Substitutions in a nanobody designed against asymmetrical bis(5'-nucleosyl)-tetraphosphatase

The target, bis(5'-nucleosyl)-tetraphosphatase [asymmetrical], has the sequence: MKEKSCGAVVYKIINDQRYYLVEKMNLGHTSIPKGHVEPTDKNDEDTARREIKEETSLNVTIDTGFKHHINYSPFPGINKDVYFFVAECKEDTIAHDDHDDEVKSCIWLPIKEAIDAVTFETDKKTLRKADEYLKNKNN

The starting nanobody, numbered sequentially along its chain, is: EVQLQASGGGLVQAGGSLRLSCAASRSITRRYEFGWYRQAPGKQRELVASISGLSGTYYPDSVKGRFAISRDNAENTVYLQMNSLKPEDTAVYYCNTVFDEGGNFWGQGTQVTVSS

This is the structural model for those sequences.
Amino acid sequence: MKEKSCGAVVYKIINDQRYYLVEKMNLGHTSIPKGHVEPTDKNDEDTARREIKEETSLNVTIDTGFKHHINYSPFPGINKDVYFFVAECKEDTIAHDDHDDEVKSCIWLPIKEAIDAVTFETDKKTLRKADEYLKNKNN
Amino acid sequence: EVQLQASGGGLVQAGGSLRLSCAASRSITRRYEFGWYRQAPGKQRELVASISGLSGTYYPDSVKGRFAISRDNAENTVYLQMNSLKPEDTAVYYCNTVFDEGGNFWGQGTQVTVSS
């Protein structure tokens, strides 16, 4: 059985510095916003935008020029693909999921702090690749 | 603080049924995959059922057709229905969830004892 999730490395610019959104989860780990594809999603970026809205209440602009793929099997019989875009948030508010308490809190951090804060190496790699992409895009 | 609490174990005669519950203290069941494992004394822990975030299920051959995993997201609970129980099903049963590629979060176990 294959399952698919989409999310994004969400960033914003504060005083000409880039900050990344990380989520502290109720299970105790820190990660990047993502969630399962639903039948009503039109495409992967629609999934990512919907999940970010559900988890953070933020409206974001998805950049499909970056797409990072992770594949793993959490249990025998389940195979999972996760796709991450990058997304810009131009709102000045930080919000928490108001429909669901799976996300404990959201934090904006510079790249080094964001990498240190996320729990798993796959999320650290995703942040590094996203930051590299964004640096090269602005040059 | 999130807790996974497994319950519903007990003593049952062979051929009987039990339903185990894994209650989450918060709303986490929509996001994560869940599994039921069991461990008998002196044996390695083995998976007996898993359920995906989209409610797809998997069972090893030893329990297929007898065990059924389900989830109730409104109650933040995952269930294991165990039918046609055999003495070899005697074990401590655990629920867990996997977060990302390697994180595991385990509930406390519940003892199931099947007598002949």

All structures and binding outcomes below are computational estimates, and none has been measured.

Given E33→D + G56→N, the first mutant is expected to bind better than the starting nanobody. In CDR1, the shorter D33 keeps the salt bridge to target K80 but gives up a hydrogen bond to target H36. In CDR2, N56 rests against target M1 and hydrogen-bonds to target E3, plausibly adding a grip that glycine cannot offer. This mutant becomes the parent sequence.

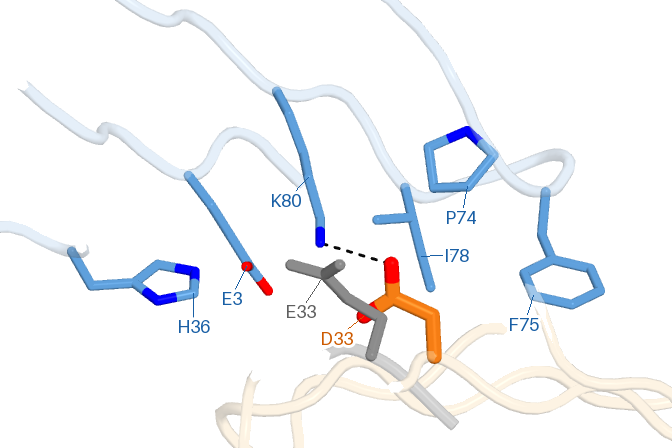
E33→D beside target E3, F75 and K80, with the old side chain gray, the new one orange and target residues blue. Only one of the repeated predictions is pictured each time, with dashes for its possible hydrogen bonds; some don't hold up in repeat predictions, and the text doesn't count them.

As a result of T29→Y + Y32→P in CDR1, predicted affinity falls. Y29 still touches target E102 but lacks the threonine's hydrogen bond, while proline abandons the contact Y32 makes with target L27. Binder R31 also loses its salt bridge to target E55, suggesting a disturbed loop. Neither substitution is kept.

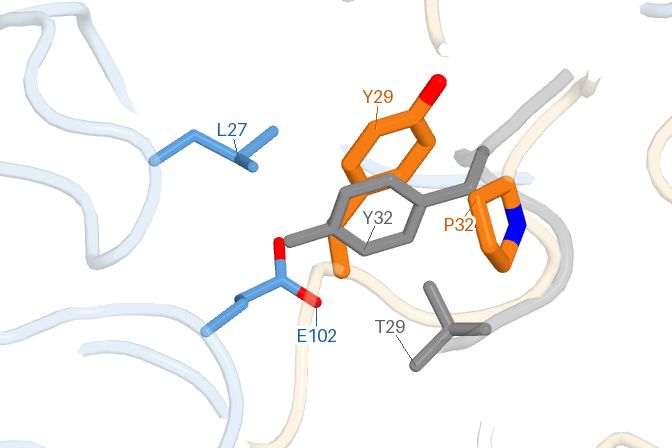
T29→Y + Y32→P near target L27 and E102, with the old binder superimposed on the new pose.

Here F34→Y + F99→H lowers modelled binding, and the parent sequence stays. Binder position 34 only grazes target F75 either way. In CDR3, H99 retains the contacts with target L27 and H29 and adds F120; it hydrogen-bonds to H29, which loses its bond to binder D100. A polar ring may suit this largely hydrophobic patch less well.

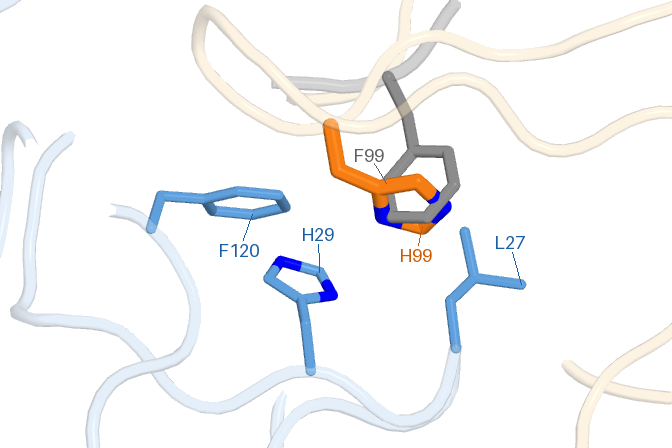
F99→H with target L27, H29 and F120.

Given T97→Y + F99→L in CDR3, the mutant should roughly equal the parent sequence and is not adopted. Y97 newly reaches target L27, while L99 covers target L27, H29 and F120. Position 99 therefore seems to accept a nonaromatic hydrophobe, at least alongside Y97.

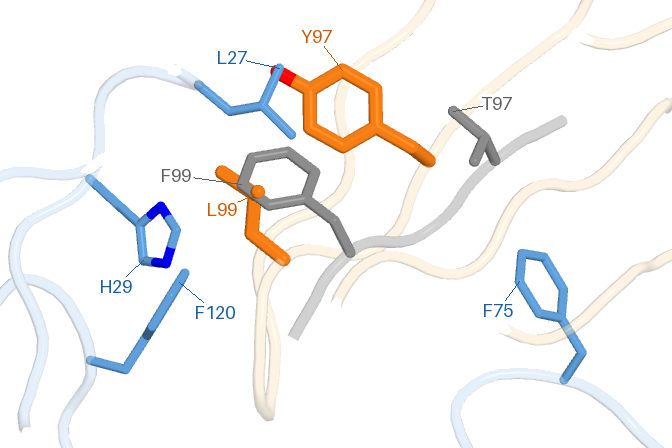
T97→Y + F99→L among target L27, H29, F75 and F120.

With R31→K + S50→A, affinity is predicted to rise. In CDR1, K31 preserves the arginine's salt bridges to target E55 and E102, adds one to E51, and hydrogen-bonds to the backbone of target K34. In CDR2, A50 meets target F75 as serine does, but without placing a hydroxyl by the ring. Either could help, and both enter the parent sequence.

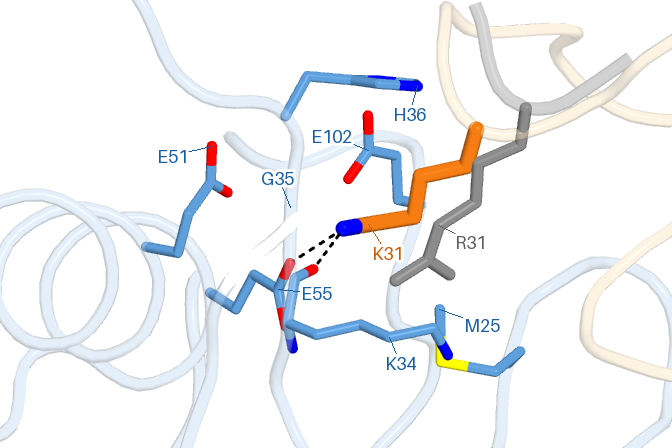
R31→K near target K34, E51, E55 and E102.

Here K31→R + L54→G + G102→F leaves computed binding about level, so the parent sequence is unchanged. Arginine gives up the bridge to target E51. Glycine trades the leucine's packing against target E3 and H36 for a backbone hydrogen bond to E3. In CDR3, the new phenylalanine spreads across target L27, H29 and F120. Gains and losses may cancel.

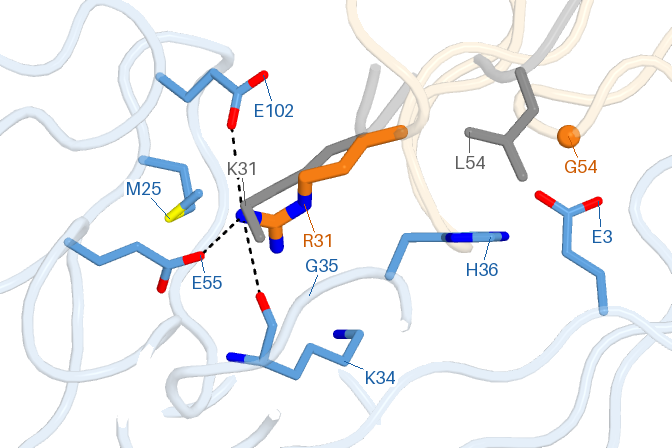
K31→R + L54→G with target E3, H36, E55 and E102.

Given K31→V + D33→G + G103→M, the mutant is expected to fall far short of the parent sequence and is discarded. No reliable pose emerges, so its contacts are unknown. Valine and glycine remove the CDR1 charges that pair with the target's glutamates and K80, a likely cost, although the added bulk in CDR3 may also matter.

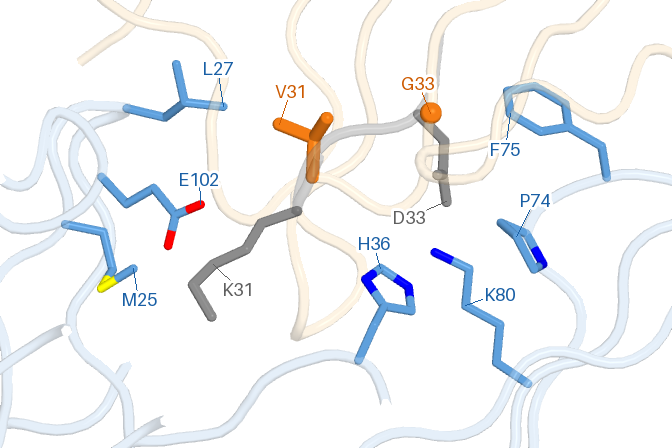
K31→V + D33→G laid onto the earlier design's pose, near target F75, K80 and E102.

As a result of R30→Y + S52→N + L54→D, predicted affinity drops, and the parent sequence stands. Tyrosine removes a CDR1 salt bridge to target E38. In CDR2, N52 touches target E3 and I78 without the serine's hydrogen bond to E3. D54 loses the leucine's packing and brings a negative charge near that same glutamate, where it may be repelled.

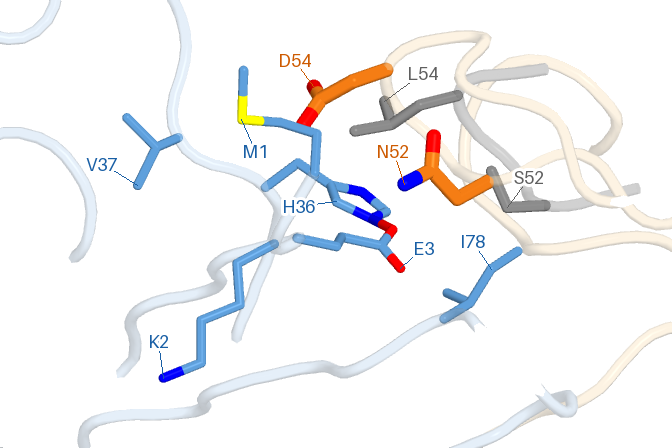
S52→N + L54→D around target E3, H36 and I78.

Here T29→S + D33→S weakens modelled binding, and neither is carried forward. S29 keeps contact with target E102 but not D101. S33 still touches target F75 but cannot form the salt bridge to K80, and binder D100 loses its bridge to target K34. These lost charge pairs are a plausible cause.

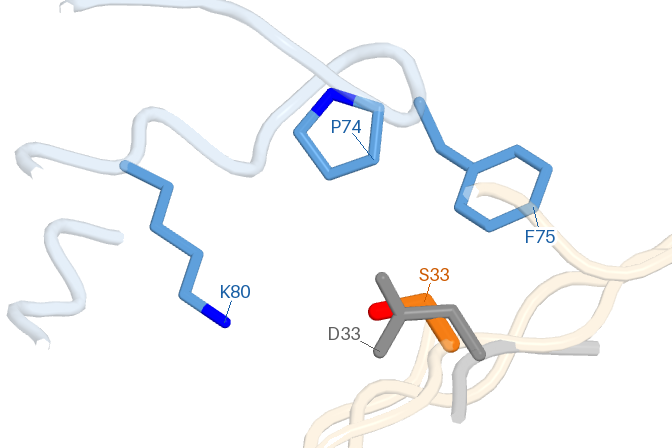
D33→S beside target P74, F75 and K80.

Given N56→S + G102→F, the mutant is predicted to match the parent sequence, which is retained. Serine only brushes target M1 and E3, forfeiting the asparagine's hydrogen bond, while phenylalanine again covers target L27, H29 and F120. The CDR3 gain may offset the CDR2 loss.

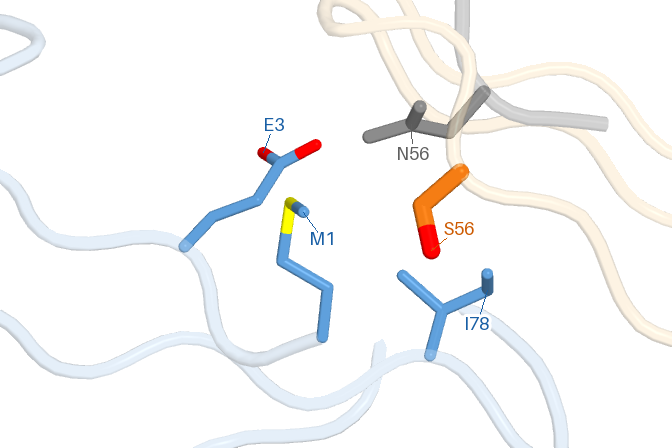
N56→S with target M1, E3 and I78.

With Y32→A + G35→D, much of the predicted affinity is lost, and the mutant is set aside. Alanine is too short to replace the tyrosine against target L27 and H29. D35 makes no lasting target contact and may place a charge in the nanobody's tightly packed interior. As with proline, losing Y32 accompanies a poorer prediction, though never as the sole substitution.

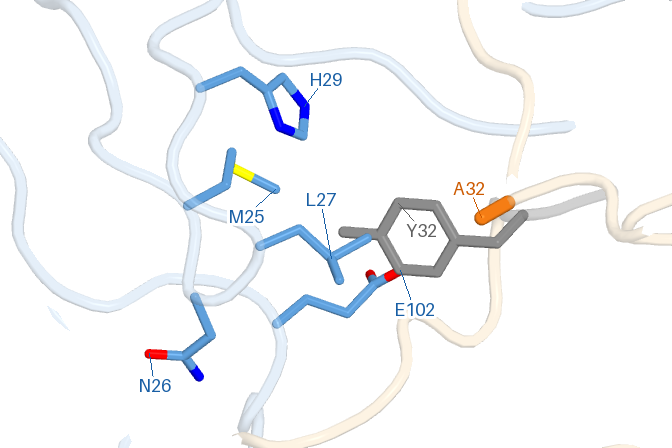
Y32→A near target L27, H29 and E102.

Here T29→S + K31→R + G102→F raises computed binding. S29 hydrogen-bonds to target E102, R31 keeps only the salt bridge to target E55, and the phenylalanine lies across target L27, H29 and F120. An earlier mutant with the same arginine and phenylalanine only draws level, so S29, the retained L54, or both may make the difference. This becomes the parent sequence.

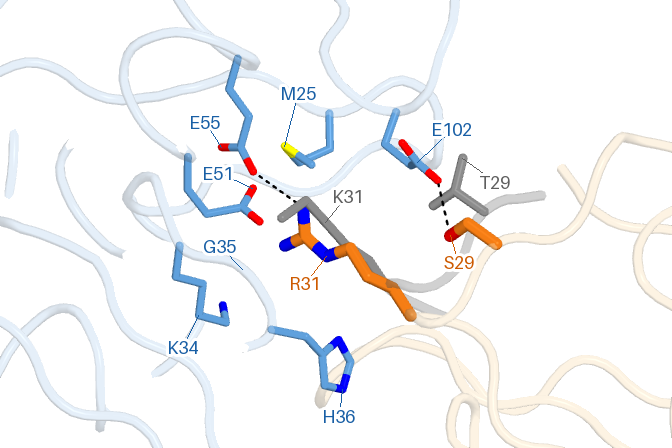
T29→S + K31→R with target K34, E55 and E102.

Given N56→S + E101→M, the mutant is expected to bind about as well as the parent sequence and is not kept. S56 loses hydrogen bonds to target M1 and E3. In CDR3, methionine preserves packing against target Y72 and F120, shedding both a hydrogen bond to T122 and a like-charge approach to D123. Relief of that repulsion may balance the lost bonds.

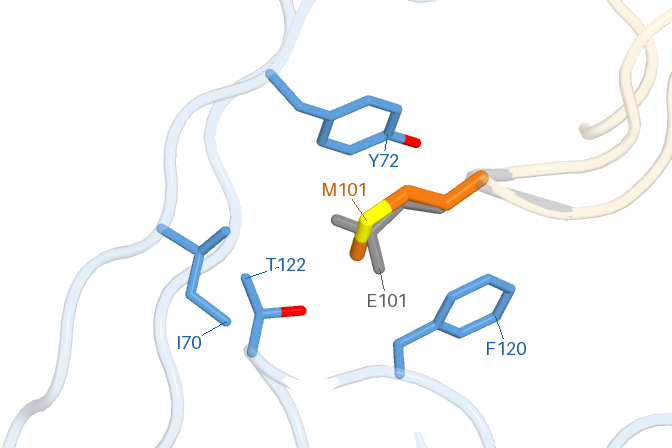
E101→M beside target Y72, F120 and T122.

As a result of R30→N + Y58→F + F105→Y, predicted affinity declines, leaving the parent sequence in place. N30 gains contact with target H36, F58 sits on target P76 and G77 as tyrosine does, and Y105 hydrogen-bonds to the backbone of target L27. Binder N56 loses its bond to target M1, but the contacts do not clearly explain the decline.

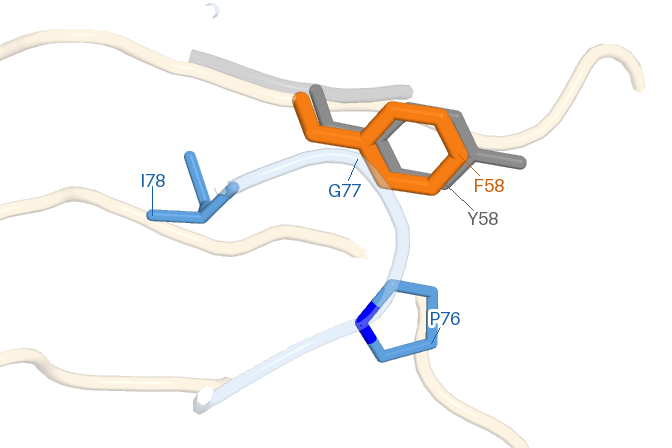
Y58→F with target P76, G77 and I78.

Here R31→S + G53→I sharply lowers modelled binding, and the mutant is rejected. S31 hydrogen-bonds to target E102 but loses the salt bridge to E55, while I53 in CDR2 presses against target H36. The pose shifts, and binder F99 leaves target M25 and L27. The missing charge, the added bulk, or both could be responsible.

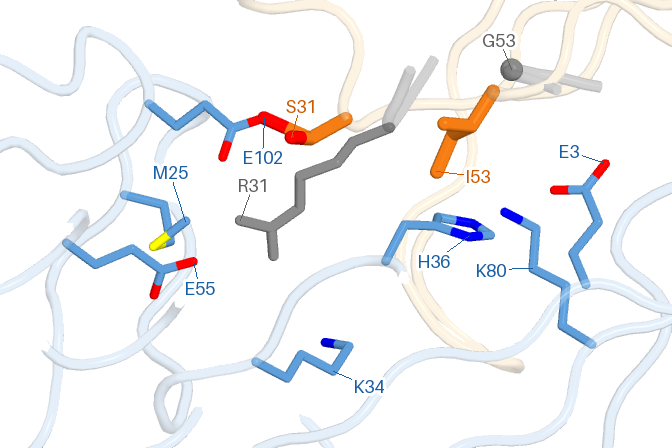
R31→S + G53→I near target H36, E55 and E102.

The best design carries T29→S + E33→D + S50→A + G56→N + G102→F, with arginine restored at position 31. It is predicted to bind far better than the starting nanobody, through a confidently modelled interface. Its sequence is: EVQLQASGGGLVQAGGSLRLSCAASRSISRRYDFGWYRQAPGKQRELVAAISGLSNTYYPDSVKGRFAISRDNAENTVYLQMNSLKPEDTAVYYCNTVFDEFGNFWGQGTQVTVSS

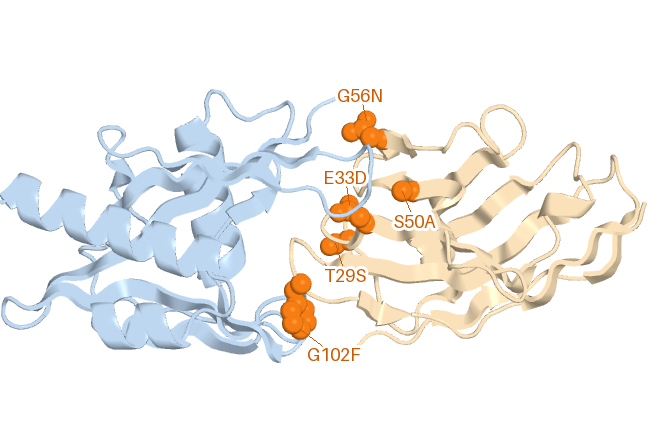
The final complex, with the target pale blue, the binder pale orange and side chains that differ from the start as orange spheres.

The predictions favor a binder that covers two largely hydrophobic patches and pairs the charges nearby. Target L27, H29 and F120 suit a tyrosine at binder position 32, phenylalanine or leucine at 99, and phenylalanine at 102. The target's P74–G77 loop is cradled by binder Y37, L47, A50, Y58 and V98. Binder position 31 appears to need lysine or arginine for target E55, and position 33 an acid for target K80, while binder D100 pairs with target K34. Small polar residues fit at 29, facing target E102, and at 52, facing target E3. Position 56 accepts asparagine or serine, and 101 glutamate or methionine.

The predictions disfavor neutralizing binder position 31 or 33, removing the ring at 32, introducing an acid at 35 or 54, placing histidine at 99, and adding bulk at 53. Because every mutant combines substitutions, these preferences are inferences rather than isolated effects.